Mutating a minibinder against fungal cofilin

The starting design was a 66-residue, three-helix minibinder modelled against fungal cofilin, an actin-binding protein.

Target sequence: MLSPASASQHSAQPGAQIGRTSHTPATESQPVPLPSPASEGRRVQVNSQCLDSFQELKLGKKTKYIVFKLSADNTQIEVEKTSPSASYDDFLNDLPPNSPRYAVYDFEYEKDGGKRNKICFYAWSPDEAKIKEKMLYASSKDALRRSLVGVANEIQGTDSSEVAYDEVLDKISRGTS

Starting binder sequence: QSSISIRDLIEILRELFKDEDDEDREFFEEFAEELIEIEDEFDEEELISILQDLLRILMRKRRRAQ

Modelled complex:
């Protein structure tokens, strides 16, 4: 009695092709990593999440503020936190007392019987931060700042008094329109 | 703006760093050397703005220490 031959059937599915063999002739145009803090800050990349989150903040629906930081290797500016909270105290509590940050806050205020909004950019550089971090954040600021189209005001803060609600309100409400 | 140059701002900042640790002073000197090397790559106003921000930050630290 001859048994039928067992047939193996395989569904071969094409896998993802990972092509990492291409050669990049990036001579002189590819920067060599330098240990210098100025080179790191000047060449920092803005993570795409920064622009994506900022666009969501501009829509005014879910995001009221964003806190940005340098990545651990200082090569990127990245989003640390987004928040829907309209509480300015919540925002200030997210600024570390001994570490620099950048931030944007959608500042709502009243003028002429109507509500107005201005997007404020913050360069937070507290007195207790390390000097090296202050220097890196100072040199990296323009990379982020130029990417954020629609910022109305820039605020430099070295302590809580410089970023206090009433101080910022005074600065932004003196401008017309 | 006024006649303040990148090199003038670096000299002022260097004076502020004389009282800092050797490591922080060395870090500043490397930072300053690179800014001078790239001076032609960037807008002068951009580099002046970086240095003015640092000066403002460090001057506030010194006033609080008094």
């Amino acid at each position: 009695m001859l048994s039928p031959a067992s047939a193996s059937q395989h569904s071969a599915q094409p896998g993802a092709q990972i092509g990492r063999t291409s050669h990049t002739p990036a001579t002189e145009s590819q920067p060599v990593p330098l240990p210098s803090p100025a080179s790191e800050g000047r060449r920092v990349q803005v993570n795409s999440q920064c622009l994506d989150s900022f666009q969501e903040l501009k829509l005014g629906k879910k995001t009221k503020y964003i806190v940005f930081k340098l990545s651990a290797d200082n090569t990127q500016i990245e989003v640390e936190k987004t928040s829907p909270s309209a509480s300015y105290d919540d925002f200030l509590n997210d600024l570390p007392p001994n570490s620099p940050r950048y931030a944007v806050y959608d500042f709502e205020y009243e003028k002429d019987g109507g509500k107005r909004n201005k997007i404020c950019f913050y360069a937070w550089s507290p007195d207790e931060a390390k000097i090296k971090e202050k220097m890196l954040y100072a040199s990296s600021k323009d990379a982020l700042r130029r990417s954020l189209v629609g910022v109305a005001n820039e605020i430099q803060g070295t302590d809580s008094s410089e970023v206090a609600y009433d101080e910022v309100l005074d600065k932004i409400s003196r401008g017309t329109s | 703006q006024s006649s303040i140059s990148i090199r003038d701002l670096i000299e002022i900042l260097r004076e502020l760093f004389k009282d800092e640790d050797d490591e922080d002073r060395e870090f500043f000197e490397e930072f300053a050397e690179e800014l001078i090397e790239i001076e032609d790559e960037f807008d002068e106003e951009e580099l002046i703005s970086i240095l003015q921000d640092l000066l403002r930050i460090l001057m506030r630290k010194r006033r609080r220490a008094q």

The binder's F17, F27, F28, F31 and L54 gathered around target M135, while its third helix formed salt bridges with target K141, D127, D159 and E162. All structures here were computed, and every gain, loss or neutral effect is likewise an estimate rather than a measurement. Each round mutated the reference, meaning the best design so far, and was compared with it.

Round 1 made R56Y in the third helix, where the arginine only grazed target Q156. The result was a predicted gain, and Y56 entered the reference. The binder shifted, and the tyrosine lay against target Q156, T158 and E162, hydrogen-bonding to the last. A flat ring with a hydroxyl probably suited this polar surface by offering both packing and a hydrogen bond.

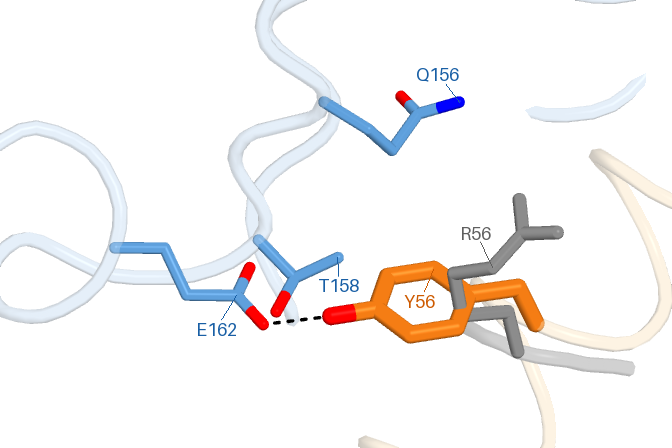
R56Y beside target Q156, T158 and E162, with the old side chain gray, the new one orange and target residues blue. Each close-up shows one of several predicted models, with close polar atoms joined by dashes; the text goes by what most predictions agree on, which may be fewer bonds.

Round 2 combined F31V, L54F, I57L and K61H. F31 had touched target M135 and S139, L54 target M135 and A138, and I57 target S125, K134 and Q156, while K61 sat near the like-charged target K134. The set was computed to be strongly unfavorable and was dropped. No reliable pose emerged. Reshaping three packing residues at once may have spoiled the fit, but no single mutation could be blamed.

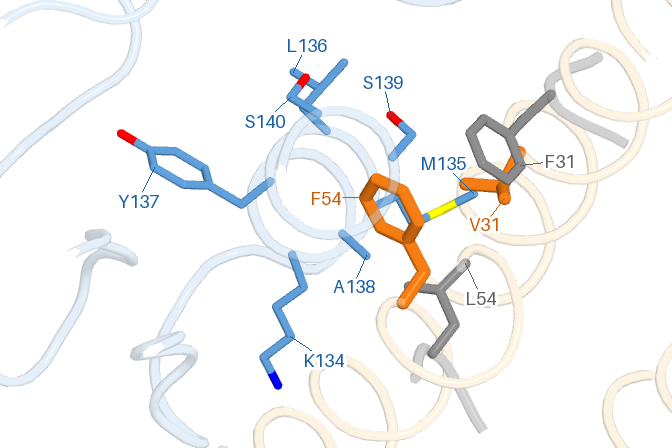
F31V and L54F overlaid on the earlier pose, near target M135, A138 and S139.

Round 3 introduced E23S and E37S in the second helix. E23 had brushed target K132, and E37 had no lasting contact. The predicted effect was neutral, so the reference stood. S23 hydrogen-bonded to target K132 and S37 stayed free, but the binder moved and Y56 lost target T158, perhaps offsetting the new bond.

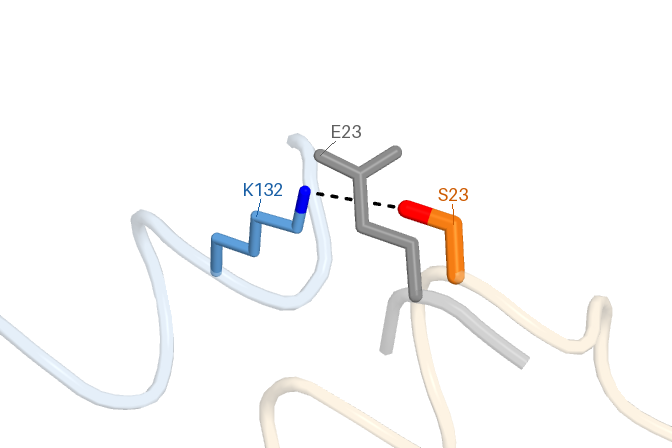
E23S beside target K132.

Round 4 paired F27Y with L54I. F27 had rested on target K132, M135 and L136, and L54 on target M135 and A138. This pair was computed to be favorable and was carried forward. In an adjusted pose, Y27 traded target L136 for L2 and S3, I54 kept the leucine's partners, and R60 settled against target E162. Both mutations plausibly preserved the nonpolar cover over target M135, though their separate contributions were unknown.

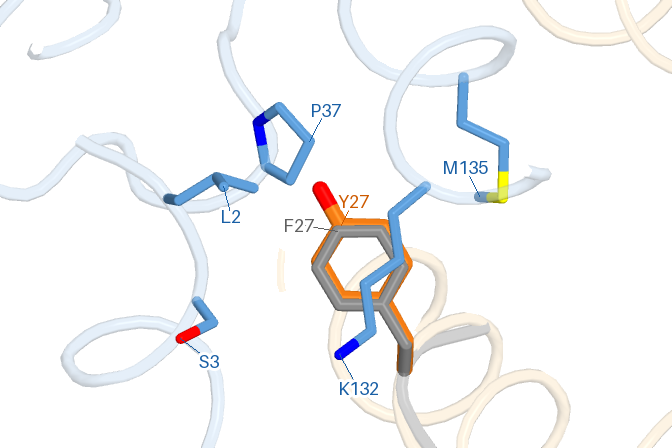
F27Y with target L2, S3, K132 and M135, the old binder overlaid on the new pose.

Round 5 tried E39N, F42Q, I54M and Y56N. In the binder's loop, E39 had no steady partner and F42 touched target H23. I54 contacted target M135 and A138, and Y56 target Q156 and E162. A predicted loss followed, and none was kept. N39 and Q42 held no contacts, M54 lost target A138, and N56 merely skimmed target T158. The displaced binder made some new contacts, but F31 left target M135. Removing two aromatic rings may have cost more than the rearrangement recovered.

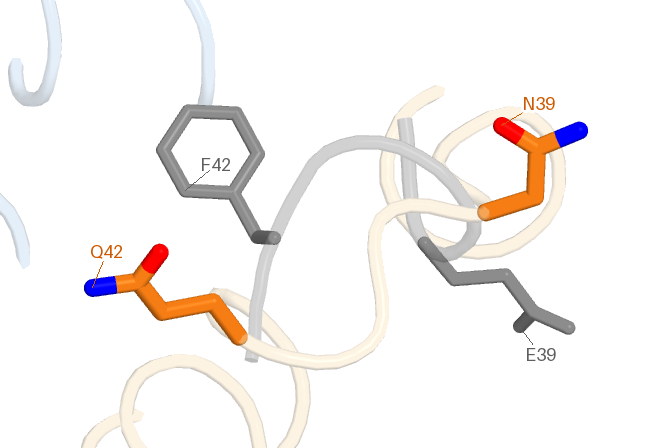
F42Q and E39N, the old binder overlaid on the new pose, with no target residue close enough to draw.

Round 6 tested F31H alone, at the second-helix position touching target M135 and S139. It brought a large predicted loss and was set aside. The complex had no dependable pose, suggesting that, with these neighbors, a smaller and more polar ring could not replace phenylalanine.

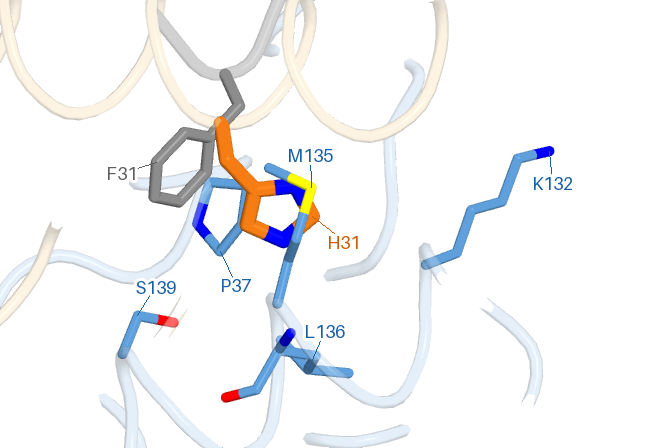
F31H overlaid on the earlier pose, near target M135, L136 and S139.

Round 7 applied F31A, E34D, E41A and K61R. F31 still lay on target M135 and S139, E34 had no regular partner, E41 grazed target H23, and K61 was near target K134. The combination was computed to be highly unfavorable and was discarded. After a shift, A31 scarcely reached target M135, D34 stayed free, and A41 brushed target R43. R61 met target I131 but remained beside the positive K134. Lost bulk at position 31 was a plausible cause, though not an isolated one.

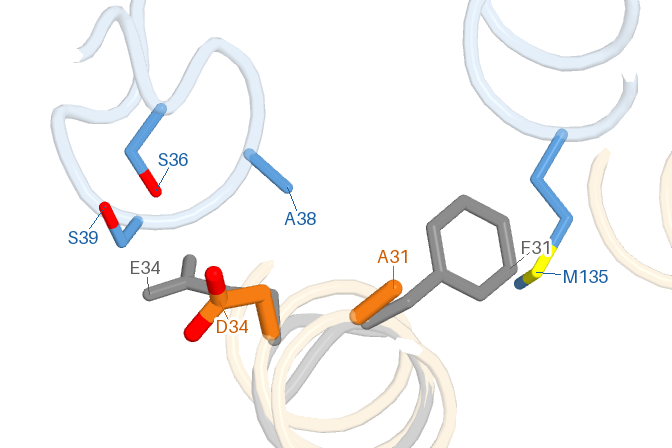
E34D and F31A near target S39 and M135, the old binder overlaid on the new pose.

Round 8 grouped F31H, E34N, I38N and R60K. F31 covered target M135 and S139, neither E34 nor I38 had a stable contact, and R60 touched target T158 and formed salt bridges with target D159 and E162. Together they gave a predicted gain and became the reference. In the altered pose, H31 hydrogen-bonded to target S139, N34 grazed target E40 and G41, N38 bonded to the backbone of target E40, and K60 kept the bridge to target E162. L35 also gained target S139, and F42 target R42. The histidine that was unfavorable alone was thus accommodated, possibly because the asparagines supported a pose in which it could hydrogen-bond.

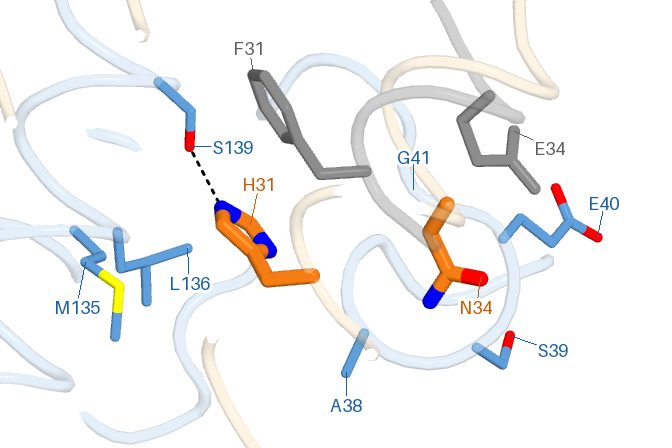
F31H and E34N near target E40, G41, M135 and S139.

Round 9 made I50K in the third helix, where isoleucine rested on target S139. The predicted loss was large, and I50 stayed. K50 hydrogen-bonded to the backbone of target S139, but L35 lost that serine, I54 lost target A138, and K61 lost target D127. One new bond apparently could not repay the disturbed packing.

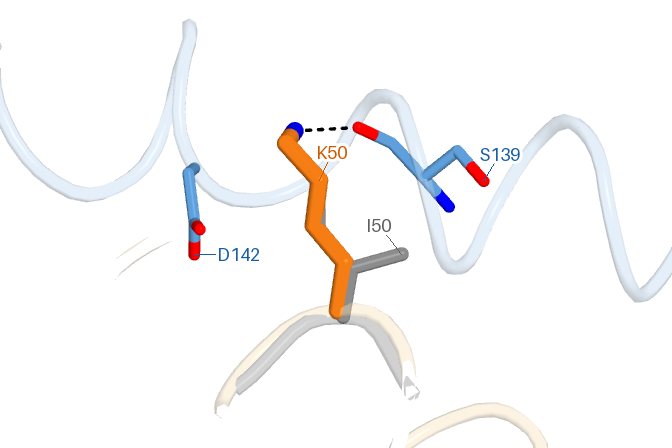
I50K near target S139 and D142, the old binder overlaid on the new pose.

Round 10 introduced F42S, replacing a loop ring that leaned on target R42 and R43. This was computed to be very unfavorable and was not retained. S42 found no steady partner, and as the binder moved, F17 lost target M135 while H31 and L35 lost target S139. Aromatic rings pack well against arginines, and this one probably steadied the wider interface.

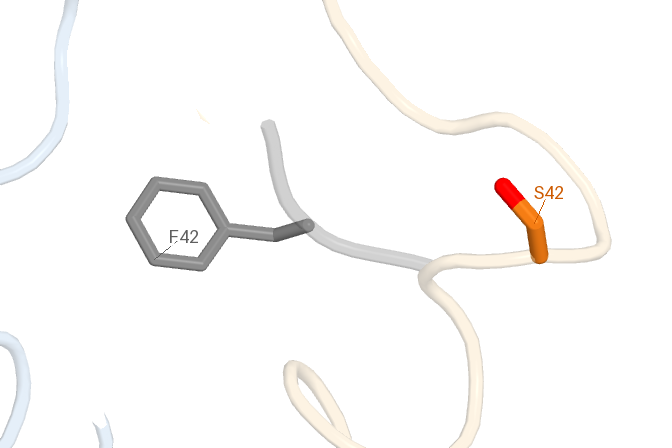
F42S, the old binder overlaid on the new pose, with no target residue near enough to show.

Round 11 tried I50F at the contact with target S139. A large predicted loss left the reference unchanged. No trustworthy pose was found, perhaps because the ring did not fit the space isoleucine occupied.

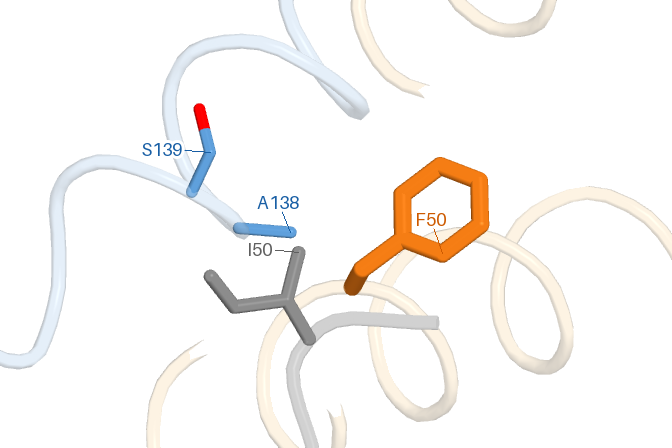
I50F overlaid on the earlier pose, beside target A138 and S139.

Round 12 made I50L, again replacing the isoleucine on target S139. It was computed to be strongly unfavorable and was dropped, with no reliable pose. Leucine matches isoleucine in size and nonpolar character, so the site seemed to depend on shape, particularly branching close to the backbone.

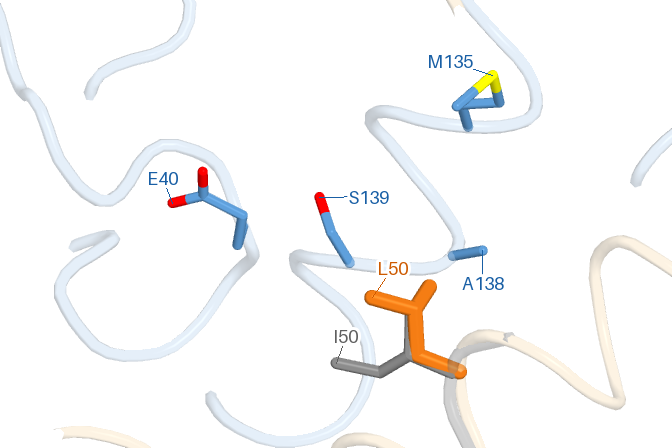
I50L among target E40, M135, A138 and S139.

Round 13 tested L58Q, at a third-helix position with no lasting target contact. The mutation yielded a predicted gain and was adopted. Q58 only brushed target I131. Elsewhere, L35 gained target G41 and Y56 lay against target E162, while K61 lost target D127. These small changes did not clearly explain the result.

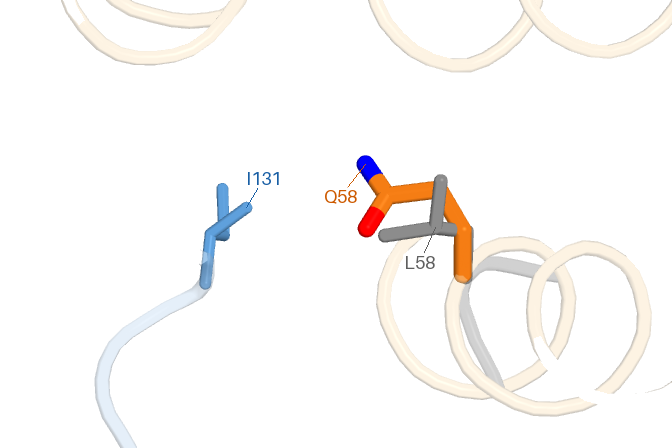
L58Q near target I131, the old binder overlaid on the new pose.

Round 14 combined E23L, I50S, I57W and K60R. E23 and K60 had formed salt bridges with target K132 and E162 respectively, I50 touched target S139, and I57 target S125 and K134. The outcome was a large predicted loss, and the reference stood. No pose was dependable. I50S fitted the earlier sensitivity of that position, but the removed charge or bulky tryptophan could also have contributed.

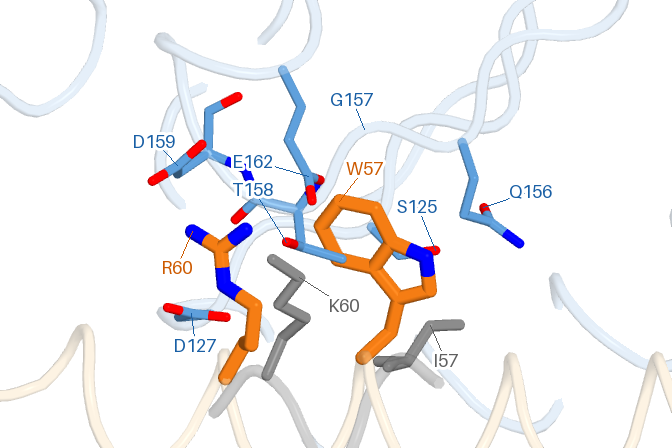
I57W and K60R overlaid on the earlier pose, near target S125, D127, T158 and E162.

Round 15 paired D24I with E41Y. D24 had contacted target I131, while E41 lay on target R42 and made backbone hydrogen bonds with target R43. Computed to be highly unfavorable, the pair was discarded. Without a credible pose the cause remained uncertain, though both mutations removed negative charge near basic target residues.

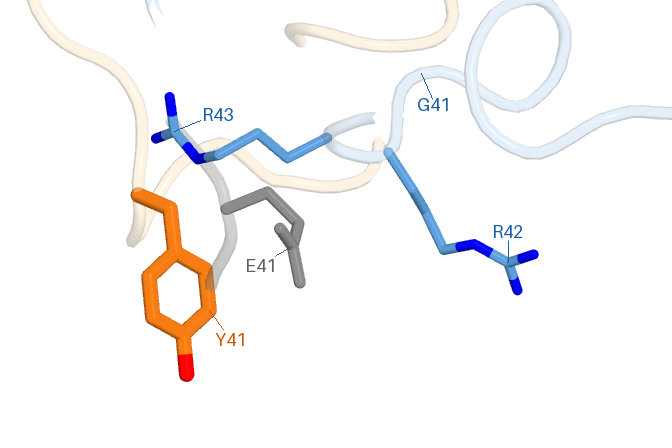
E41Y overlaid on the earlier pose, beside target G41, R42 and R43.

The best design overall came from round 13 and carried F27Y, F31H, E34N, I38N, L54I, R56Y, L58Q and R60K. It showed a large predicted gain over the start, with a confidently modelled interface.

Final binder sequence: QSSISIRDLIEILRELFKDEDDEDREYFEEHAENLIENEDEFDEEELISILQDILYIQMKKRRRAQ

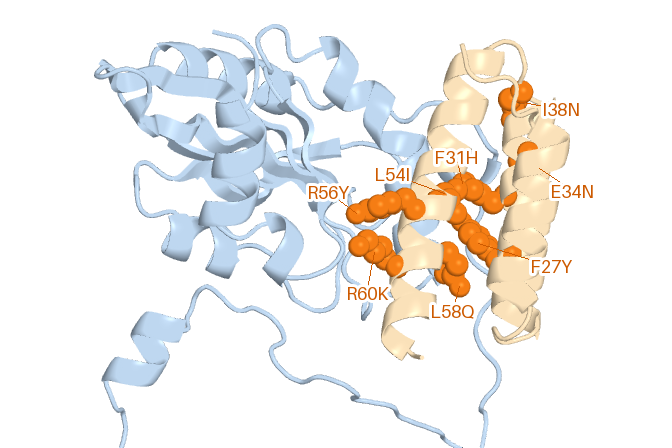
The final complex, with the target pale blue, the binder pale orange and side chains that differ from the start as orange spheres.

For this target, the predictions favor aromatic and branched nonpolar side chains around target I131, M135 and A138, supplied by binder F17, Y27, F28 and I54, with isoleucine at position 50 against target S139. Along target E40 to R43, they favor a backbone hydrogen-bonding partner such as N38 and an aromatic ring at binder position 42. Binder Y56 suits target Q156, T158 and E162, while complementary charges line the edges: binder E23 and D53 opposite target K132 and K141, and binder K60 and R64 opposite target E162, D159 and D127. The predictions argue against replacing I50, even with leucine, or trading F42 for a small polar residue. At binder position 31 they favor keeping a ring, and supported histidine only alongside the other mutations of round 8.